# Nanobody design against a MarR family transcriptional regulator

Target, a MarR family transcriptional regulator: MSIILKRIYEEPPRLGGHRILIDRVWPRGISKEDADLEEWMKDITPSPSLRKWFNHDPEKFEKFKQAYKDELHQNEEKQKKLRELKEMAENERVVLLYGAKDEKHNHAVVLKEVLDDM

Starting nanobody, numbered sequentially along the chain: EVQLVESGGGLVQTGGSLRLSCTASGSILSFFLMGWYRQVPGTQYELVAGIYVSGITIYEDSVKGRFTISRDNAKNTLYLQMNSLKPEDTGMYYCAGEYPSSDDSSWGQGTQVTVSS

Structure prediction before any mutation:
Amino acid sequence: MSIILKRIYEEPPRLGGHRILIDRVWPRGISKEDADLEEWMKDITPSPSLRKWFNHDPEKFEKFKQAYKDELHQNEEKQKKLRELKEMAENERVVLLYGAKDEKHNHAVVLKEVLDDM
Amino acid sequence: EVQLVESGGGLVQTGGSLRLSCTASGSILSFFLMGWYRQVPGTQYELVAGIYVSGITIYEDSVKGRFTISRDNAKNTLYLQMNSLKPEDTGMYYCAGEYPSSDDSSWGQGTQVTVSS
Repeated sequence: MSIILKRIYEEPPRLGGHRILIDRVWPRGISKEDADLEEWMKDITPSPSLRKWFNHDPEKFEKFKQAYKDELHQNEEKQKKLRELKEMAENERVVLLYGAKDEKHNHAVVLKEVLDDM
Repeated sequence: EVQLVESGGGLVQTGGSLRLSCTASGSILSFFLMGWYRQVPGTQYELVAGIYVSGITIYEDSVKGRFTISRDNAKNTLYLQMNSLKPEDTGMYYCAGEYPSSDDSSWGQGTQVTVSS
């Protein structure tokens, strides 16, 4: 099926599918009722050390991508979550929700790239 | 659990060099990421340099070009070569490794680096 990215602060109509939040920290100003998540998947997110180092810096994005891909391929919990997301996507849309303002230089872009190559 | 012990800290003049070592009680390939962290008084820990099992390295901006992280897998030792040291590099330096499981890490007890004017 398909895996799409949506910024959780945007106001698009909900089109269905598995709604998965891929941020480590809960999005400010959004209730759990409004988020309507199937899962808050913290374990797939970049390590705290990598996230702090990256600090949303576009100039670091290429190295961040390499490092996060290494985490996704080597970390046992991240590998388990990747397989779960692929299985969910077999029958229905998966919506990966994220909060970052930079829609091009964030971890969700990297995660989708990895999932698409699987 | 793999034990980590740092060494190589000390007092050095501005512009000087130090090489930190971190010796592991087992294989450093047990970690998917190893790194050097520092804490200056009154601050949080910050990642100075990291090396992934794949060989990818990352560096804090303030040390890039001056510090080099490396490892010797046969000796189970992680290194930090610190050149062109500045007073702001002063702090307690810790070696740490993250296991493939999401919640496990090993930390050393730290080695002091002091850079005088």

All structures and outcomes here were computed, and no affinity measurement supports them.

## CDR2 and CDR3

The first variant was Ile58Val + Ser101Tyr + Ser102Gln. In the starting template, CDR2 residue Ile58 packed against target Trp53 and Lys63. Both CDR3 serines grazed target Asn75, with Ser102 also near Asp43 and Glu77. The variant scored far below the template. No reliable pose emerged, so lost packing could not be distinguished from crowding in CDR3.

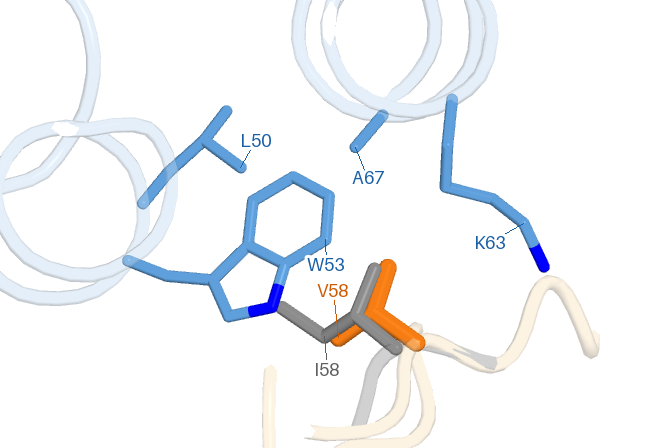
Ile58Val beside target Leu50, Trp53, Lys63 and Ala67, with the old side chain gray, the new one orange and target residues blue. Each close-up shows one of several predicted models, with close polar atoms joined by dashes; some don't hold up in repeat predictions, and the text doesn't count them.

Tyr99Gly removed a CDR3 ring that only brushed target Asn75. It was predicted to improve binding greatly and became the template. Gly99 made no steady contact, but binder Phe32 gained packing against target Gln74 and Asn75, and Leu47 against target Ser49. Binder Tyr37 and Thr57 lost hydrogen bonds, and Val53 lost its packing. The flexibility of glycine may have let neighboring residues settle differently.

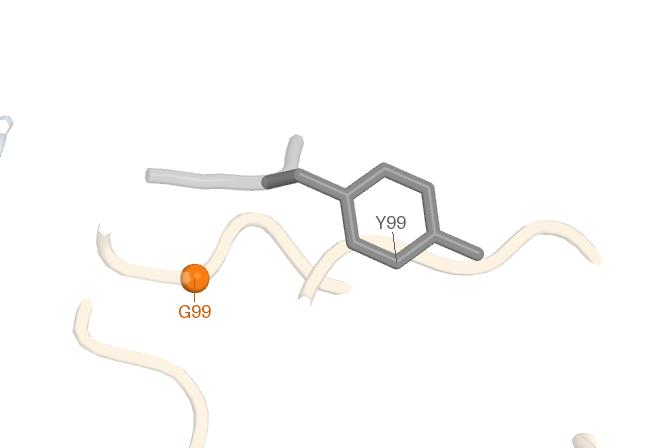
Tyr99Gly, with no target residue close enough to draw.

Val53Thr + Ile58Thr + Tyr59Asn made CDR2 more polar. Val53 had lightly touched target Asp70, while Ile58 packed against target Trp53 and the Tyr59 backbone hydrogen-bonded to it. The predicted effect was strongly negative, and the complex could not be modelled with confidence. Threonine may have been a poor partner for the large nonpolar indole ring.

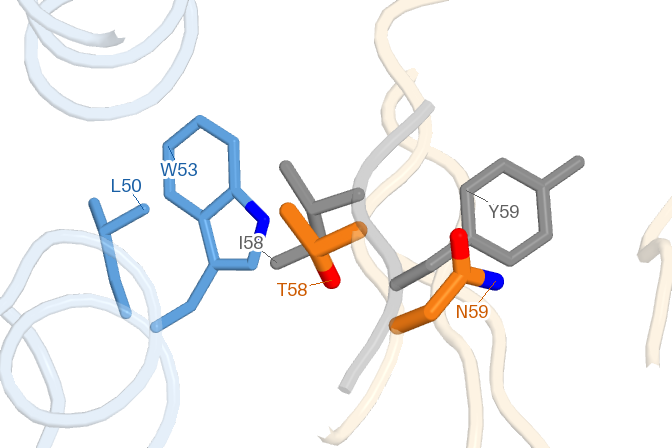
Ile58Thr and Tyr59Asn near target Leu50 and Trp53.

Tyr52His + Ile58Tyr + Ser101Ile altered both loops. Tyr52 had lain against target Ala67, Asp70 and Glu71, hydrogen-bonding to Glu71. Ile58 met target Trp53, and Ser101 skimmed target Glu76. This variant scored far below the template, without a dependable pose. Histidine's shorter reach or extra bulk at position 58 could have been responsible.

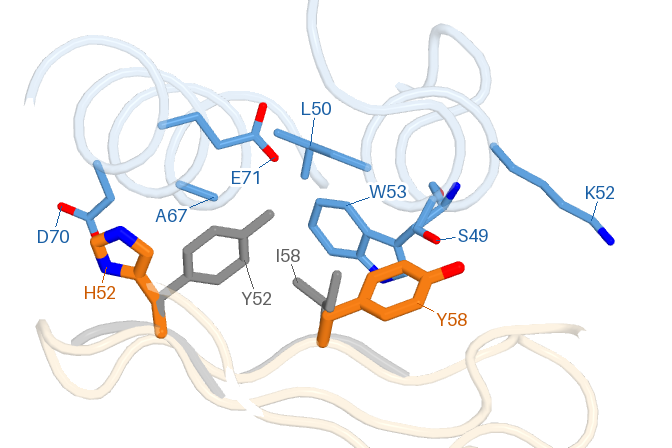
Tyr52His and Ile58Tyr laid onto the template's pose, near target Trp53, Ala67, Asp70 and Glu71.

## The target helix around Asp70

Phe32Leu + Ser54Asp + Ile56Leu changed three residues facing one helix. Phe32, in CDR1, had packed against target Glu71, Gln74 and Asn75; Ser54 hydrogen-bonded to target Asp70 through backbone and side chain; and Ile56 rested on target Gln66. The combination was predicted to impair binding severely. No trustworthy pose was found, but replacing a hydrogen-bond donor with a negative charge beside an aspartate plausibly caused repulsion.

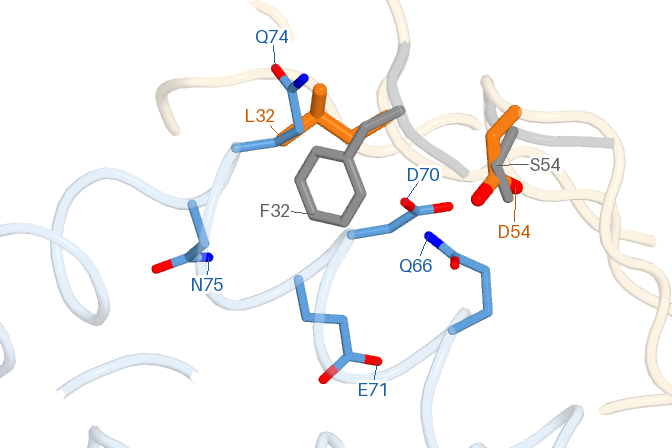
Phe32Leu and Ser54Asp laid onto the template's pose, near target Asp70, Glu71, Gln74 and Asn75.

Tyr52Ile + Thr57Ser + Ser101Lys replaced the tyrosine spanning target Ala67, Asp70 and Glu71, along with residues grazing target Lys63 and Glu76. The predicted effect was large and negative. Ile52 retained only Ala67, the Ser57 backbone bonded to Lys63, and Lys101 brushed target Glu77. The nanobody shifted, gaining contacts at target Ser49 and Leu50 but losing those of Phe32 with Glu71 and the Ser54 backbone with Asp70. Losing the tyrosine may have loosened its hold on the helix.

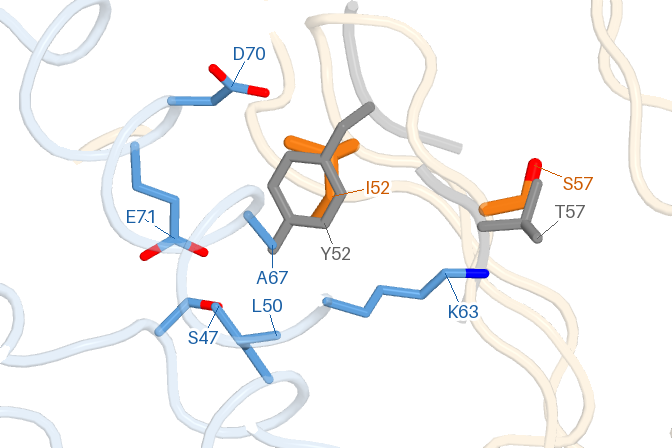
Tyr52Ile and Thr57Ser near target Lys63, Ala67, Asp70 and Glu71.

In Tyr52Lys + Tyr59Phe + Ser101Asp, the original residues had contacted the target's Ala67–Glu71 stretch, Trp53 and Glu76, respectively. The variant scored far below the template and had no convincing pose. Lysine could complement the acidic helix in charge, but probably could not replace a flat ring. Asp101 may also have been repelled by target Glu76.

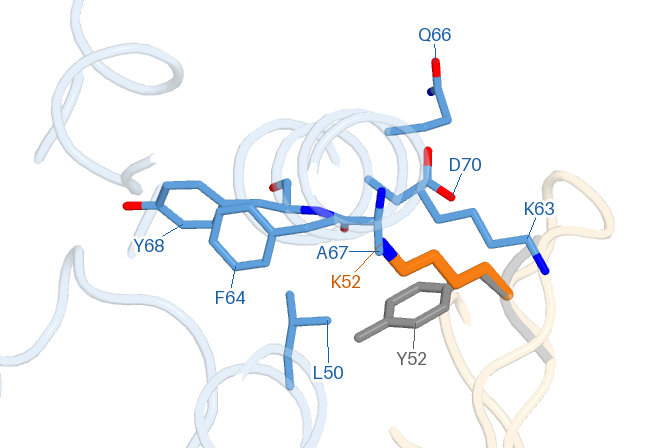
Tyr52Lys laid onto the template's pose, near target Lys63, Ala67 and Asp70.

Tyr52Ala + Val53Glu + Ile56Val removed the same ring, changed the valine bordering target Asp70, and shortened the isoleucine on target Gln66. Predicted binding was heavily impaired, and the placement was uncertain. An empty space at position 52 and another acid near Asp70 were both plausible causes.

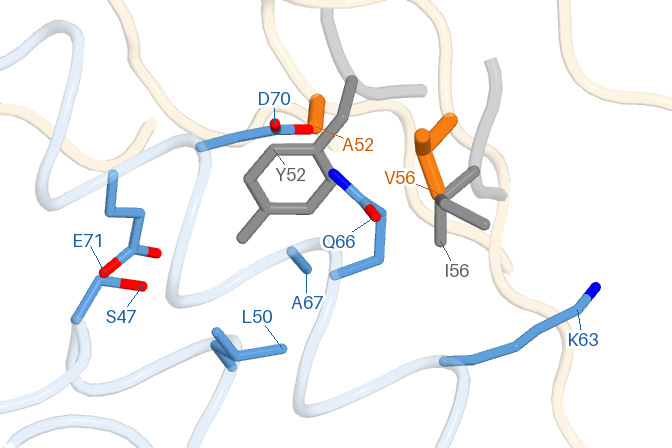
Tyr52Ala and Ile56Val near target Gln66, Ala67, Asp70 and Glu71.

## CDR3 and the flanks of CDR2

Ile58Phe + Glu98Thr + Pro100Glu involved the contact with target Trp53 and a light touch from Glu98 on target Asn75. Pro100 had packed against target Glu76, their backbones sharing a hydrogen bond. The variant fell far below the template in score, with no credible pose. Glu100 may have been repelled by Glu76, or Phe58 may have been too bulky.

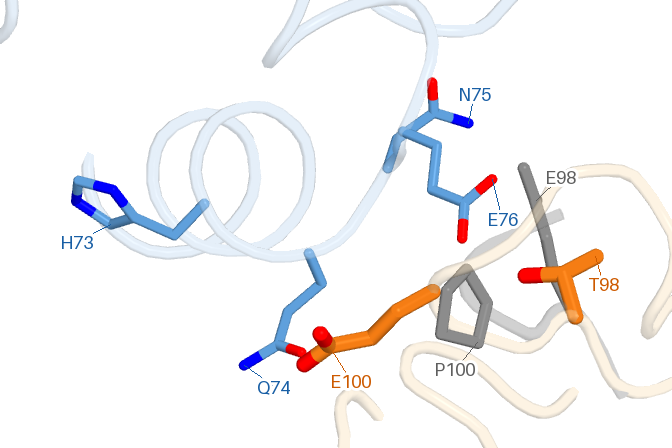
Pro100Glu and Glu98Thr laid onto the template's pose, near target Gln74, Asn75 and Glu76.

Ser54Asn + Ile56Ala + Ser101Gly changed the serine bonded to target Asp70, the isoleucine against target Gln66 and the serine near target Glu76. The predicted effect was sharply negative, and the pose unresolved. Asparagine may not have fitted the serine's hydrogen-bond geometry, while alanine offered little surface for packing.

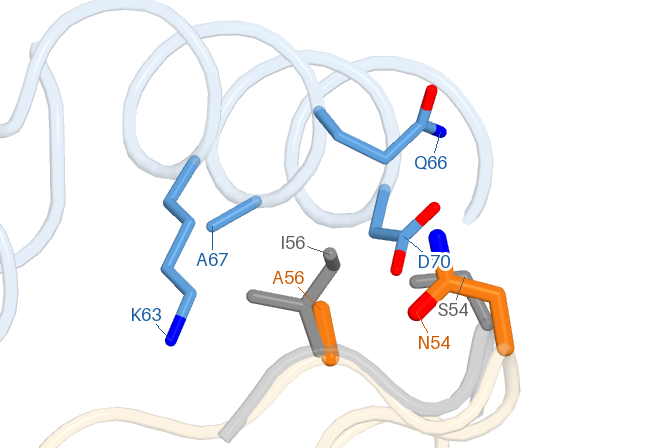
Ser54Asn and Ile56Ala laid onto the template's pose, near target Lys63, Gln66 and Asp70.

Thr57Glu put an acid where threonine had only grazed target Lys63. It scored level with the template and was not kept. Glu57 made the same faint contact and no salt bridge, showing that nearby opposite charges need not pair.

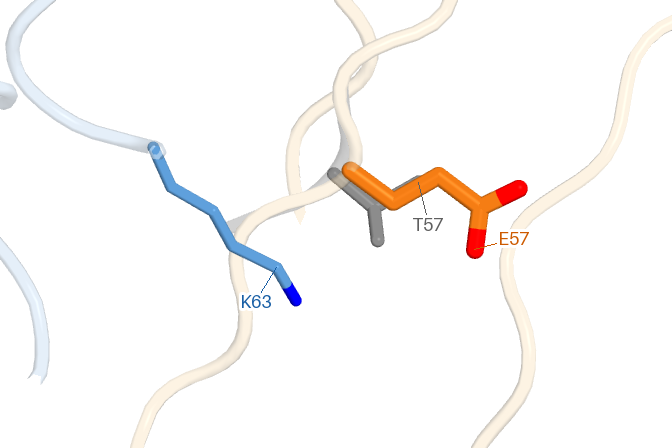
Thr57Glu beside target Lys63.

## CDR1 and the surface around target Asn75

Phe32Tyr + Ile56Val + Asp103Asn touched all three loops. Phe32 had packed against target Glu71, Gln74 and Asn75, and Ile56 against target Gln66; Asp103 had no steady partner. The variant scored above the template and replaced it. Tyr32 kept all three contacts, Val56 met target Lys63 as well as Gln66, and Asn103 remained unengaged. Better packing or less negative charge near an acidic surface could have helped, but no substitution was isolated.

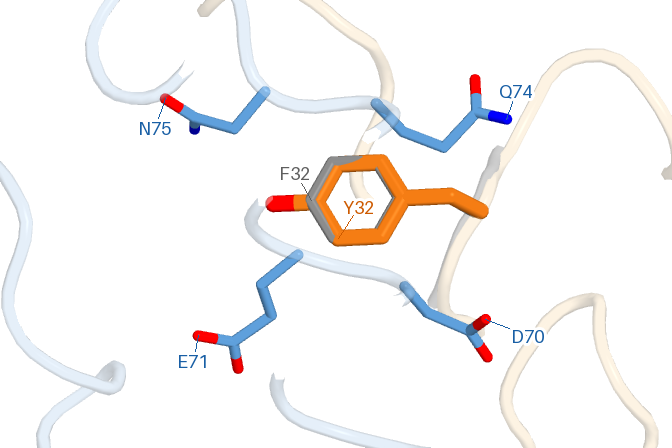
Phe32Tyr near target Asp70, Glu71, Gln74 and Asn75.

Tyr32His + Val53Lys + Tyr59Ala changed that new tyrosine, the valine skirting target Asp70 and the residue whose backbone bonded to target Trp53. It was predicted to impair binding greatly. His32 packed only against target Gln74, Lys53 merely brushed Asp70 and Gln74, and Ala59 kept the backbone bond. Binder Thr57 and Ser102 gained backbone hydrogen bonds, while Val56 lost target Lys63. The smaller ring's reduced coverage probably contributed.

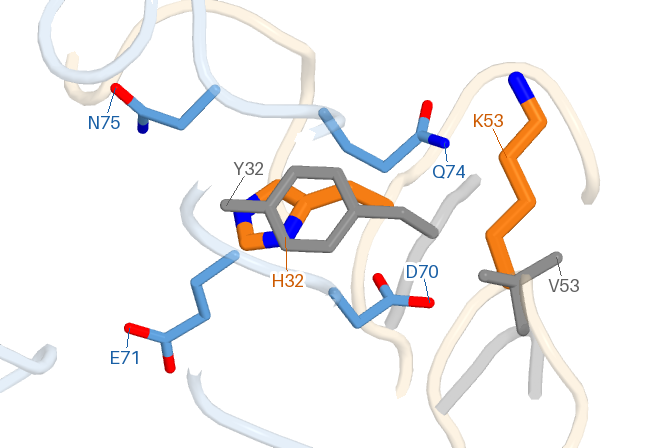
Tyr32His and Val53Lys near target Asp70, Glu71, Gln74 and Asn75.

Glu98Leu removed a charge in slight contact with target Asn75. The predicted effect was neutral, and the template stood. Leu98 found no steady partner. Elsewhere, binder Glu46 formed a salt bridge with target Lys52 and binder Asp104 no longer lay near the like-charged target Glu76, but Tyr59 lost its bond to target Trp53. These changes may have offset one another.

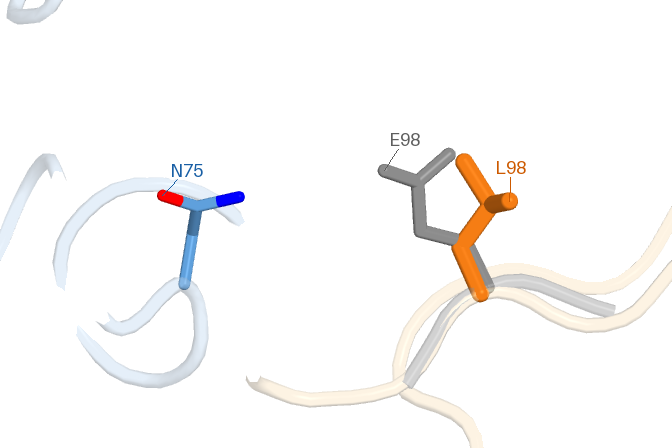
Glu98Leu beside target Asn75.

## CDR2 between target Trp53 and Glu71

Tyr52Phe + Ile58Val + Tyr59Leu removed the hydroxyl from the ring bonded to target Glu71 and changed both residues touching target Trp53. The variant scored far below the template. Phe52 still packed against target Ala67 and Asp70 but lost Glu71 entirely. Val58 and Leu59 preserved the Trp53 contacts, and the Thr57 backbone bonded to target Lys63. This pattern implicated the hydroxyl, although the other substitutions could have contributed.

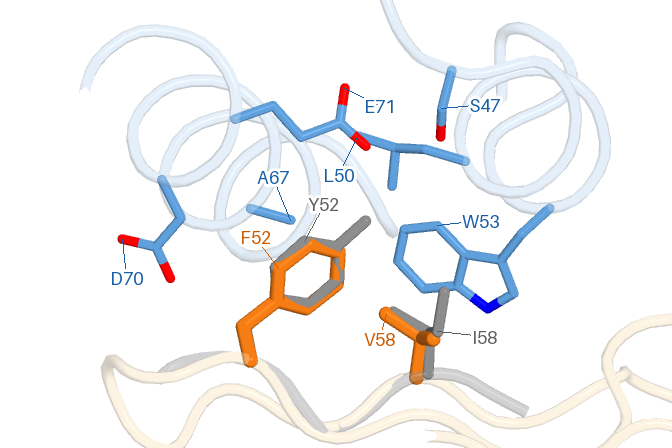
Tyr52Phe and Ile58Val near target Trp53, Ala67, Asp70 and Glu71.

Tyr52Ser + Tyr59Trp + Ser101Asn replaced residues contacting the target's Ala67–Glu71 stretch, Trp53 and Glu76. The predicted effect was strongly negative. Ser52 packed against and hydrogen-bonded to target Asp70, losing Ala67 and Glu71, while Trp59 and Asn101 kept their predecessors' contacts. The pose shifted, and binder Leu47 left target Ser49. A hydroxyl without the ring's reach appeared insufficient.

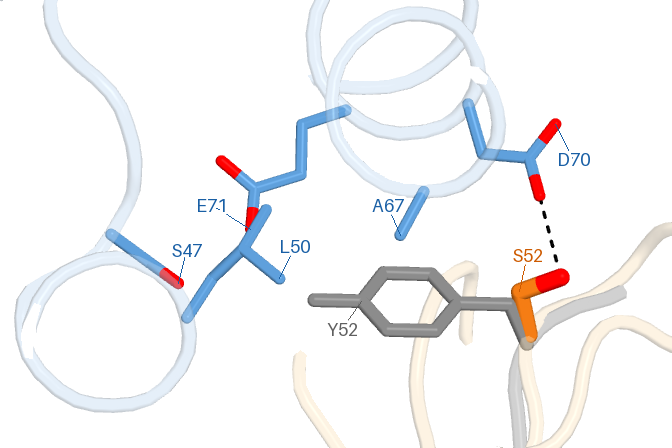
Tyr52Ser near target Ala67, Asp70 and Glu71.

## Target Gln74 to Glu76

Tyr32Gly + Tyr59Asn + Pro100Val removed the ring covering target Glu71, Gln74 and Asn75 and changed the residues bonded through their backbones to target Trp53 and Glu76. A large impairment of binding was predicted. Both backbone bonds survived, and Val100 packed against Gln74 instead of Glu76, but Gly32 only skimmed target Asp70. New contacts from binder Tyr37, Val53 and Thr57 apparently could not make up for the missing ring.

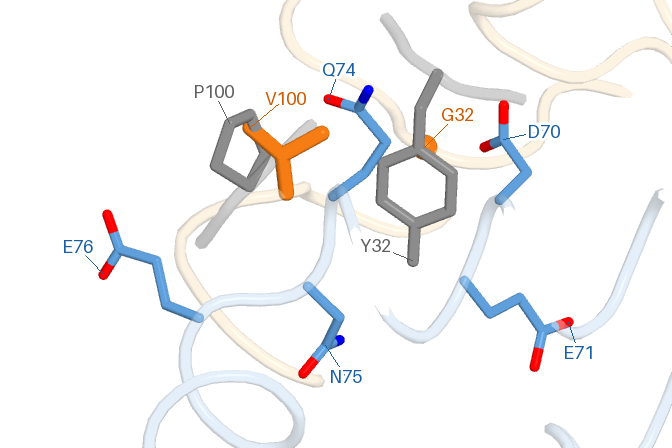
Pro100Val and Tyr32Gly near target Asp70, Glu71, Gln74, Asn75 and Glu76.

Glu98His replaced the glutamate at the fringe of target Asn75. It scored about the same as the template and was not adopted. Like leucine, histidine made no steady contact, suggesting that this side chain contributed little directly.

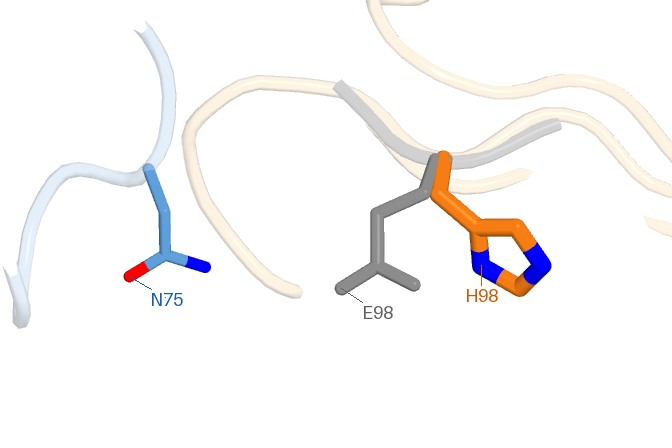
Glu98His beside target Asn75.

Glu98Leu + Gly99Tyr + Pro100Arg rewrote three consecutive CDR3 positions. Glu98 had grazed target Asn75, Gly99 had no steady partner, and Pro100 had packing and a backbone bond with target Glu76. The variant was predicted to improve binding and became the template. Arg100 kept that bond and hydrogen-bonded to target Gln74, the backbones of Tyr99 and Arg100 bonded to Asn75, and Leu98 brushed target Ser47. Binder Tyr37 regained target Ser49 and Val53 regained Gln74, while Leu47 lost Ser49 and Val56 lost target Lys63.

Leu98 alone had been neutral, so the gain probably involved positions 99 and 100. Removing Tyr99 had helped earlier, which suggested that its value depended on its neighbors. Unlike proline, arginine has a backbone NH to donate, and its charge suits an acidic surface.

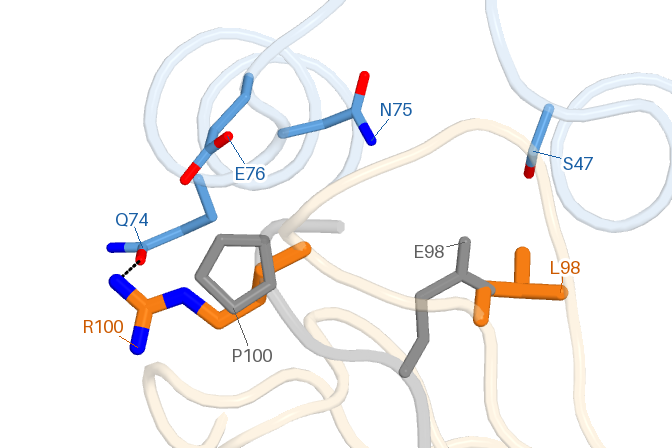
Pro100Arg and Glu98Leu near target Ser47, Gln74, Asn75 and Glu76.

## What the predictions favor on this target

This design was the best overall: EVQLVESGGGLVQTGGSLRLSCTASGSILSFYLMGWYRQVPGTQYELVAGIYVSGVTIYEDSVKGRFTISRDNAKNTLYLQMNSLKPEDTGMYYCAGLYRSSNDSSWGQGTQVTVSS

It carried Phe32Tyr + Ile56Val + Glu98Leu + Pro100Arg + Asp103Asn and scored far above the starting nanobody, with a confidently modelled interface.

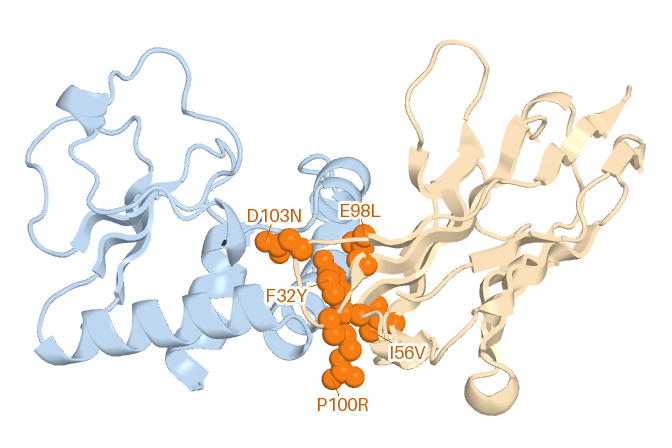
The final complex, target pale blue and binder pale orange, with side chains that differ from the start as orange spheres.

The predictions favored two aromatic binder residues along the target helix: tyrosine at 52, covering Ala67 and Asp70 and hydrogen-bonding to Glu71, and tyrosine or phenylalanine at 32, against Glu71 and Asn75. Around them, they favored a small hydrogen-bond donor, Ser54, at target Asp70, and branched nonpolar side chains: Val53 on target Gln74, Val56 on Gln66, and Ile58 on Trp53 and Lys63. In the framework, Tyr37 bonded to target Ser49 and Asp61 paired with target Lys60.

CDR3 was favored when its backbone bonded to target Asn75 and Glu76, with Arg100 reaching Gln74 and Asn103 packing against target Glu77. Binder positions 57 and 98 tolerated the substitutions tested singly. Position 59 bonded through its backbone, yet every variant replacing its tyrosine scored far lower, as did every variant replacing Ser101.

The predictions argued against replacing Tyr52 or Ile58, shrinking the ring at 32, or adding acids opposite target Asp70 and Glu76. Each of these warnings came from combined substitutions, so the individual costs remained inferences.